# Fitting a Helical Minibinder to a tRNA Deaminase

A surface that mixes charged side chains, exposed backbone and small nonpolar patches poses an awkward chemical problem. A binder must cover the nonpolar parts while supplying partners for the polar groups from which it displaces water. The site considered here was such a surface, on the tRNA-specific adenosine deaminase of Cyanophyceae.

Target sequence: MISQAEYDRHLYWMNKAIALAKIAGKSGEIPVGAVIIDNKNQPIAQSANRKEKNHDPTAHAEILAIRAAAQHHQNWHLNNCTLYVTLEPCPMCAGAILHARLKTVVYGTDDPKTGVLRSVANFPDATFSNHRPEIIGGIASSDCRQLLQTWFMKTRQSCSNIQHKWVT

Starting minibinder, 80 residues: MSREERLERRHERLKRRLERLLERAERRGARRDAHIIRQKLDSMESLLEWEDTGYVDLDDIERYLDRVEAMVRYYERKLR

Predicted structure:
Amino acid sequence: MISQAEYDRHLYWMNKAIALAKIAGKSGEIPVGAVIIDNKNQPIAQSANRKEKNHDPTAHAEILAIRAAAQHHQNWHLNNCTLYVTLEPCPMCAGAILHARLKTVVYGTDDPKTGVLRSVANFPDATFSNHRPEIIGGIASSDCRQLLQTWFMKTRQSCSNIQHKWVT
Amino acid sequence: MSREERLERRHERLKRRLERLLERAERRGARRDAHIIRQKLDSMESLLEWEDTGYVDLDDIERYLDRVEAMVRYYERKLR
Repeated sequence: MISQAEYDRHLYWMNKAIALAKIAGKSGEIPVGAVIIDNKNQPIAQSANRKEKNHDPTAHAEILAIRAAAQHHQNWHLNNCTLYVTLEPCPMCAGAILHARLKTVVYGTDDPKTGVLRSVANFPDATFSNHRPEIIGGIASSDCRQLLQTWFMKTRQSCSNIQHKWVT
Repeated sequence: MSREERLERRHERLKRRLERLLERAERRGARRDAHIIRQKLDSMESLLEWEDTGYVDLDDIERYLDRVEAMVRYYERKLR
């Protein structure tokens, strides 16, 4: 139960993350974008996937955003910050989120393949976790999901094999 | 019946089991469990929106549902 004002704020920042994701997609990266906001609602990090450009398998949008925000604060704790990311974090990024002590994580689309905030696991509630951010999923989820689906369709060259929902 | 149709029916059966578990958790005041179950139900609804354009395929969906079933069995025992 989030207020209309809270929803509008989350949508605003998610749209910023989507814009970053689109730019990454045009550069040949999986189109995932992220923004980190401090407790004054000011952006302190903005990033997108850069695995190909940086030749770095860990250069996910979330990782880059967390690193930039920590440098901005001169502190590895981000316990008063909110992360906005277009795709539900994978295990690597969820671990980084927990280590950074982020207060809130807002994400766009669930990732039924590797998302571990609620889809294929629940890292925040796991017995090994010492931190539980507030988790808000589904903000602009259709836009976030369609961006990924369109990108993968174009990248596969399999556009001639355009498929209906859940086909073999 | 196609593989897709079987997976869709399985999804619906697991969803109904989780909905009953949510009601049970709420009745017992198990608020953390109810929250976790509700998050999974939302994830299950979002799964229906994915199309196979090269990222999510039927194998991925089946693995997802295997994990949901494990969660359902865990909560059926816990909330017995």

All structures and binding outcomes below were predictions, with no measurements behind them. In each round a script mutated the best design so far, called the incumbent, and the variant was compared with it.

## Helix 2 and the adjoining loop

Round 1 changed H to F at position 35, S to N at position 43 and S to G at position 46. In binder helix 2, H35 had no stable partner and S43 lay against target R118 and S119. The loop residue S46 hydrogen-bonded to target D110.

Predicted binding went up, and the variant became the incumbent. The binder shifted, setting F35 against target I2 and I136. N43 hydrogen-bonded to target T109 and the D110 backbone, the G46 backbone bonded to target Q149, and binder K40 gained a salt bridge with D110. A nonpolar anchor and a richer polar network plausibly both helped, but no single mutation could be credited.

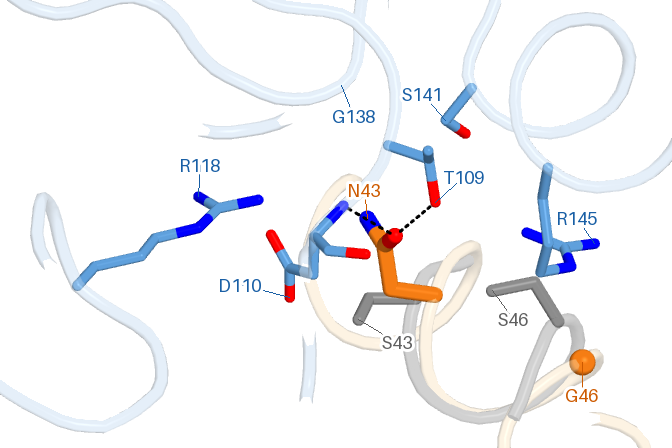
S to N at position 43 and S to G at position 46 near target T109, D110 and R118, with the binders superposed, old side chains gray, new ones orange and target residues blue. Each close-up shows one of several predicted models, with close polar atoms joined by dashes; the description keeps to bonds found in a majority of the models.

## Two tyrosines and their surroundings

Round 2 changed Y to F at position 64, in helix 4. The tyrosine had hydrogen-bonded to target D110 and rested against D110, P112 and S119.

Modelled binding by the variant trailed that of the incumbent. F64 still touched P112 and S119 but lost D110, and binder R67 lost its bond to the target R118 backbone. Since phenylalanine lacks only the hydroxyl, a hydrogen-bonding group appeared useful here.

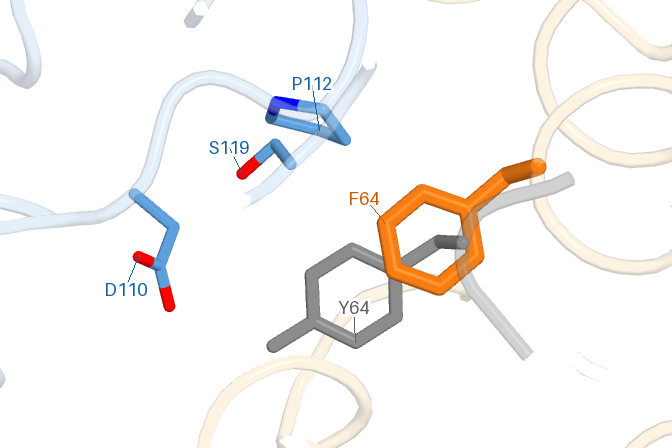
Y to F at position 64, beside target D110, P112 and S119.

Round 3 combined R to S at position 31, Y to M at position 55 and Y to K at position 64. R31 had touched target M1, and Y64 had bonded to target D110. The loop residue Y55 had hydrogen-bonded to target D111 while lying against K113 and F152.

The combination greatly weakened predicted binding. No reliable bound arrangement emerged, so new contacts could not be assigned. Removing two aromatic rings from the interface was a plausible cause.

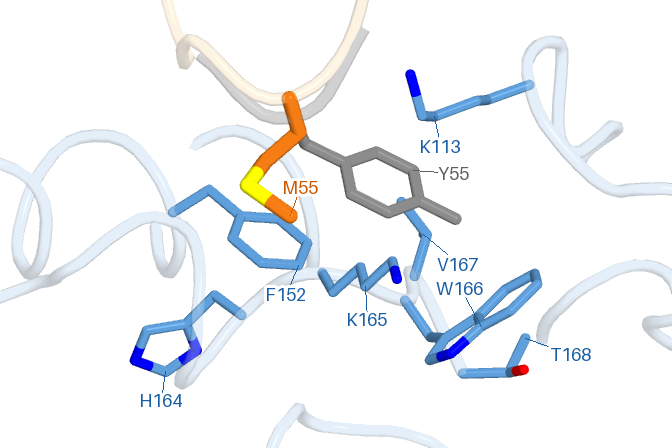
Y to M at position 55, with target K113, F152 and W166.

Round 4 changed Q to T at position 39, T to Y at position 53 and Y to N at position 64. Q39 had rested on target G138, T53 in helix 3 on target Q149, F152 and M153, and Y64 on target D110, P112 and S119.

Computed binding stayed roughly put, and the incumbent was retained. T39 touched target G137 and G138, while Y53 kept Q149 and M153 and bonded through its backbone to target R156. N64 hydrogen-bonded to the P112 backbone. Tyrosine was therefore replaceable at 64 in this combination, perhaps because the new bond or the other mutations compensated.

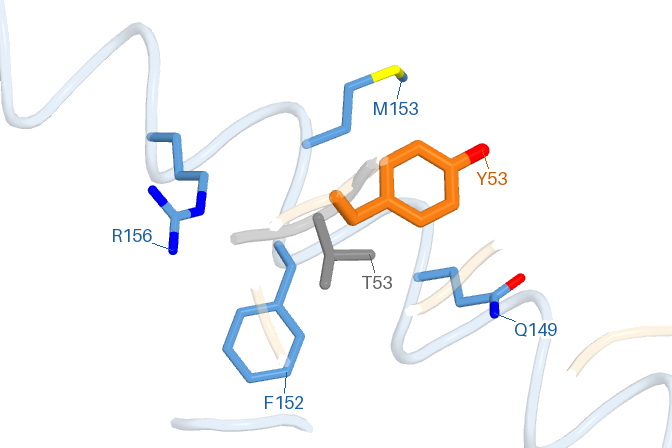
T to Y at position 53, among target Q149, F152, M153 and R156.

## The loop between helices 3 and 4

Round 5 changed Y to L at position 55, replacing the ring that met target D111, K113 and F152.

The leucine variant fell behind the incumbent in predicted binding. L55 retained only F152, and binder W50 lost its own contact with that residue. Leucine could supply nonpolar surface, but apparently lacked the reach and polar tip to engage the whole patch.

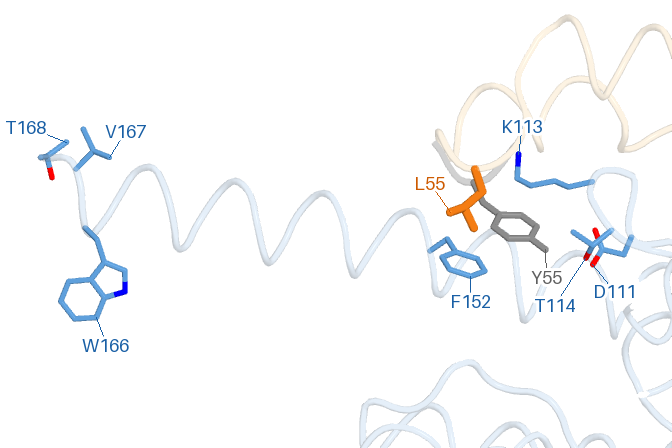
Y to L at position 55, near target D111, K113 and F152.

Round 6 changed V to T at position 56, where valine had leaned on target P112.

This mutation strengthened modelled binding and was carried forward. T56 touched target K113 as well as P112, and the binder Y55 backbone gained a hydrogen bond to K113, although binder D60 lost its salt bridge there. Binder N43 added bonds to target D110 and the G108 backbone. Threonine keeps valine's branched shape while exchanging a methyl for a hydroxyl, which may have suited a position between a proline and a lysine.

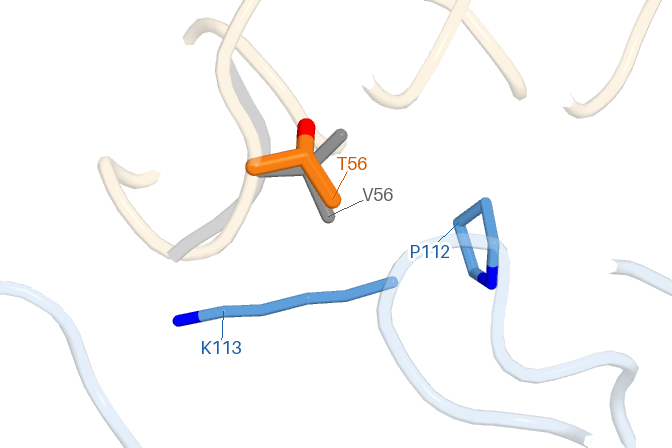
V to T at position 56, beside target P112 and K113.

## Helix 2 along the target strand

Round 7 changed L to A at position 21, Q to R at position 39 and L to M at position 48. Neither leucine had a persistent target contact, whereas Q39 lay on target G138.

Predicted binding went down sharply, and the binder could not be placed with confidence. Arginine might have crowded the target backbone, or the leucine replacements might have disturbed the binder's own fold.

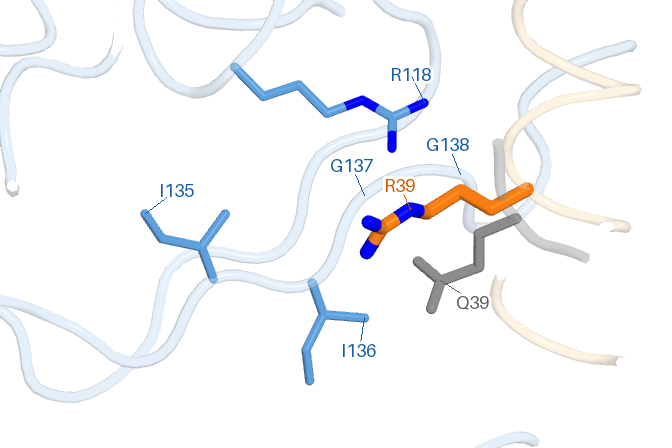
Q to R at position 39, near target R118, I136, G137 and G138.

Round 8 changed Q to N at position 39, E to R at position 49 and Y to Q at position 55. Q39 had touched target G138, E49 had only grazed target Q149, and Y55 had engaged target D111, K113 and F152.

Computed binding by this variant trailed far behind that of the incumbent. N39 bonded to the target G137 backbone and R49 settled against Q149, but Q55 kept only F152, and binder T56 lost target P112. The resemblance to round 5 suggested position 55 as a contributor, without isolating it.

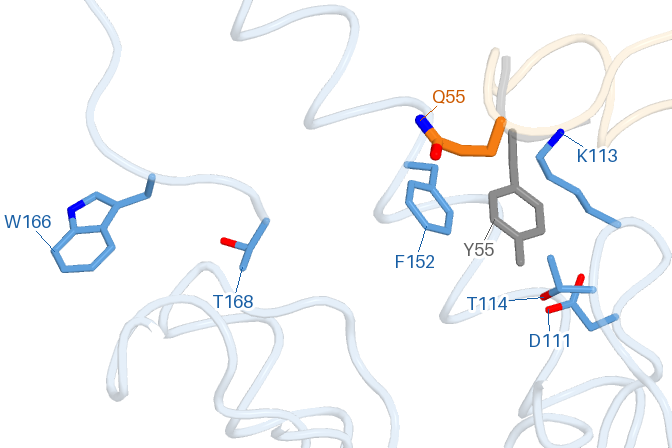
Y to Q at position 55, with target D111, K113 and F152.

Round 9 changed Q to R at position 39 alone, at the contact with target G138.

Arginine severely weakened predicted binding and left no dependable pose. It was thus sufficient for a loss like that of round 7. A long, positive side chain probably fitted poorly against this close stretch of target backbone.

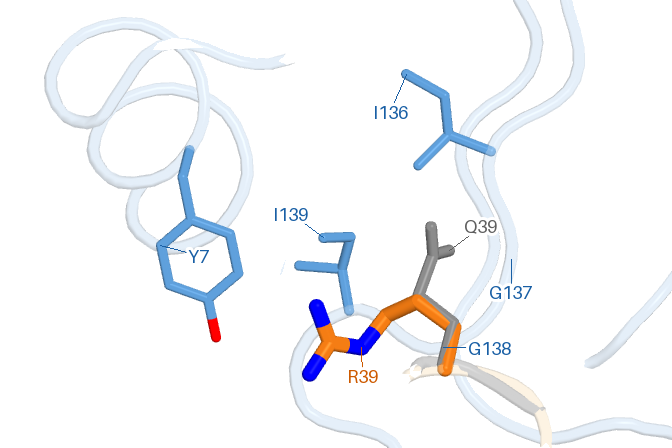
Q to R at position 39, superposed on the incumbent's pose beside target Y7 and I136 through I139.

Round 10 changed F to L at position 35, D to N at position 42 and Y to Q at position 64. F35 had nestled among target I2, Y7 and I136, D42 had brushed target S141, and Y64 had bonded to target D110.

Modelled binding dropped steeply. Neither L35 nor N42 held a lasting contact, and Q64 traded D110 for bonds to the target backbone at P112 and S119. Binder N43 also lost its bonds to the target backbone. Leucine may have been too small to span the nonpolar patch, though the three effects could not be separated.

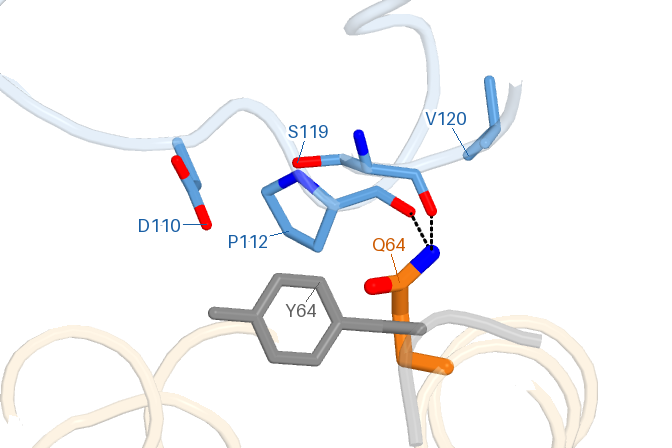
Y to Q at position 64, near target D110, P112, S119 and V120.

Round 11 changed R to F at position 31, where arginine had made glancing contact with target M1.

Predicted binding by the variant resembled that of the incumbent, which was kept. F31 lay against M1, while binder T56 lost contact with target K113. Chain termini are often mobile, so covering this one may have been worth little.

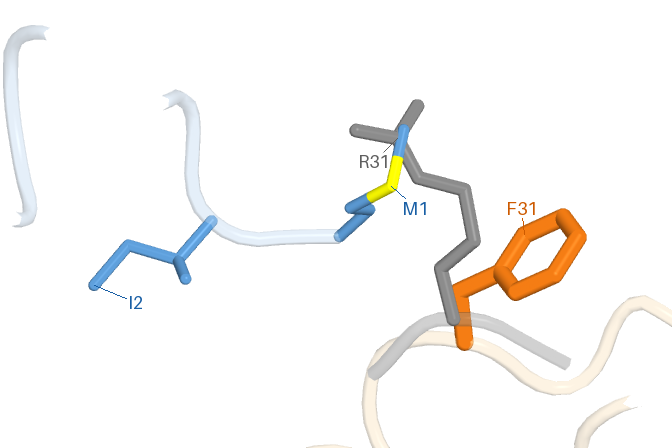
R to F at position 31, beside target M1 and I2.

## Helix 3 and its flanking loops

Round 12 changed Y to H at position 55. Tyrosine had touched target F152 and hydrogen-bonded to target D111 and, through its backbone, to K113.

Histidine greatly weakened computed binding. Yet H55 kept both hydrogen bonds and still touched K113 and F152, losing only the close fit against D111. The contacts did not explain so large a loss, although they suggested that a bond to D111 was insufficient without tyrosine's size and shape.

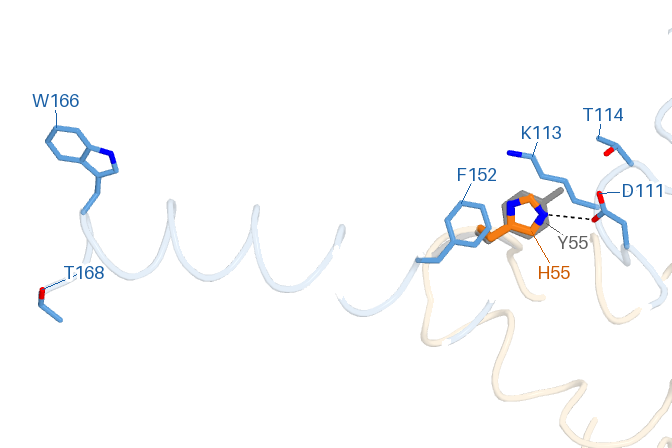
Y to H at position 55, among target D111, K113 and F152.

Round 13 changed E to Q at position 45, E to R at position 49 and T to I at position 53. The E45 backbone had bonded to target R145, E49 had skimmed target Q149, and T53 had met target Q149, F152 and M153.

Expected binding went far down, with no trustworthy pose to inspect. Removing two negative charges and adding a positive one near R145 may have been unfavorable, but an effect of isoleucine could not be excluded.

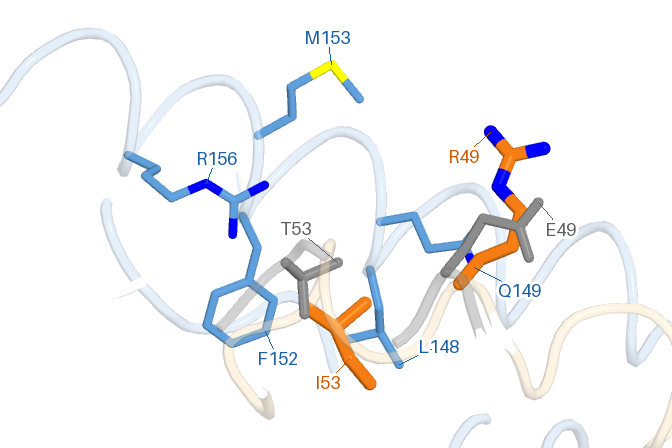
T to I at position 53 and E to R at position 49, near target Q149, F152, M153 and R156.

Round 14 changed D to Y at position 42, W to H at position 50 and Y to R at position 64. D42 had scarcely reached target S141, and Y64 had bonded to target D110. W50 had spanned target P112 and the helical residues R145, L148, Q149 and F152.

The variant's predicted binding fell far short of the incumbent's, and its placement was uncertain. Histidine probably could not cover the broad surface met by tryptophan, although either accompanying mutation could also have contributed.

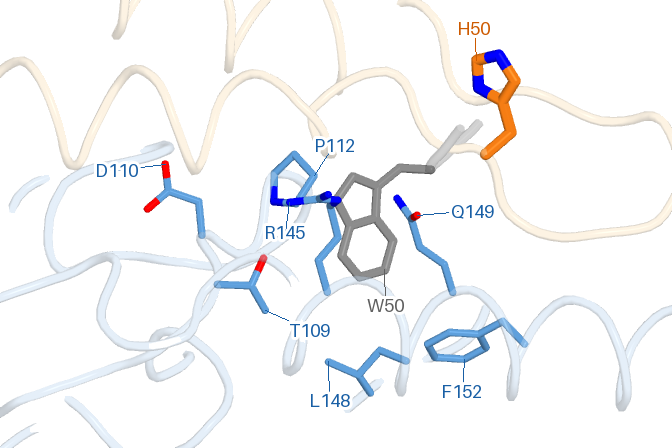
W to H at position 50, superposed on the incumbent's pose among target P112, R145, L148, Q149 and F152.

Round 15 changed N to S at position 43, G to S at position 46 and T to V at position 56, restoring the starting residues. N43 had engaged target G108, T109 and D110, the G46 backbone had bonded to target Q149, and T56 had touched target P112 and K113.

These reversions weakened modelled binding by a wide margin. The binder shifted, S43 returned to target R118, S46 bonded to D110, and V56 kept only P112. Binder K40 lost its salt bridge to D110, and F35 left target I2 and I136. The phenylalanine apparently depended on one or more of the replaced residues to hold it in place.

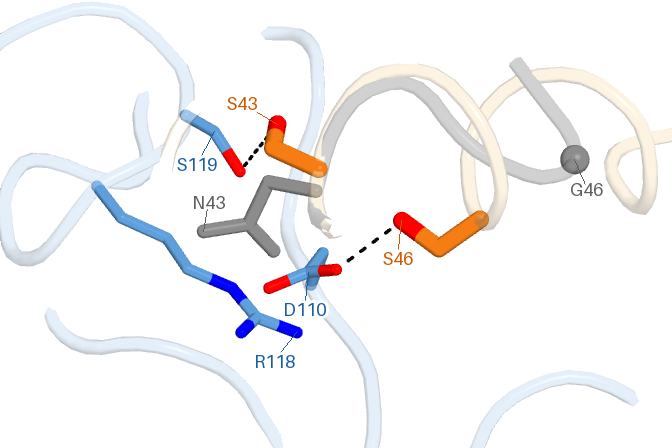
N to S at position 43 and G to S at position 46, with the binders superposed near target D110, R118 and S119.

Round 16 changed L to Y at position 47, where leucine in helix 3 had rested on target P112.

Predicted binding went down heavily. Y47 still touched P112, but binder F35 lost target I2 and I136, and N43 lost its bond to the target G108 backbone. The larger ring may have nudged helix 2 away from its partners.

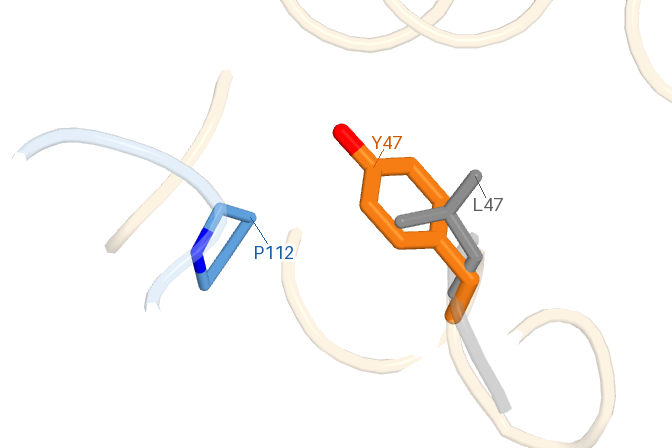
L to Y at position 47, beside target P112.

## The interface as a whole

The best design was the incumbent from round 6, which carried F35, N43, G46 and T56 and was predicted to bind far better than the start.

Its sequence: MSREERLERRHERLKRRLERLLERAERRGARRDAFIIRQKLDNMEGLLEWEDTGYTDLDDIERYLDRVEAMVRYYERKLR

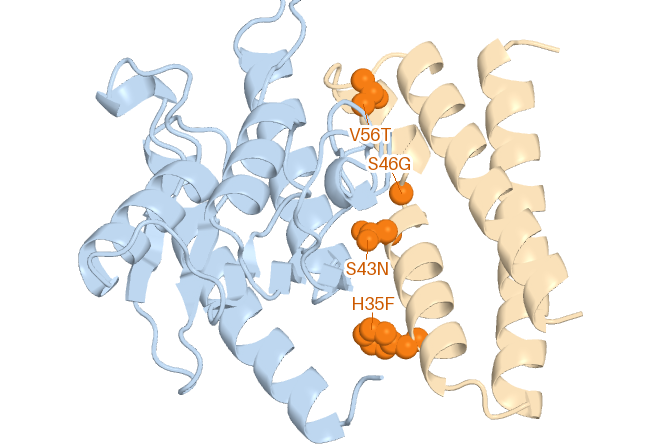
The whole final complex, with the target pale blue, the binder pale orange and side chains that differ from the start as orange spheres.

The predictions favored a binder that surrounded the target loop from G108 to K113. Binder N43 and Y64 offered hydrogen bonds to target D110, K40 supplied the opposite charge, and a small polar threonine at 56 met target P112 and K113. Tyrosine at 55 outperformed every replacement tried. On either side, binder F35 covered target I2, Y7 and I136, while W50 and T53 lay along the target helix, with glycine in the loop at 46. The evidence for positions 35, 43, 46 and 50 came only from combined mutations, and K40 was never varied.

The predictions disfavored arginine at binder position 39, tyrosine in place of leucine at 47, and simple removal of the hydroxyl at 64, while position 31 tolerated an aromatic ring. In general, they favored side chains that fitted their own patch while leaving the rest of the interface in place.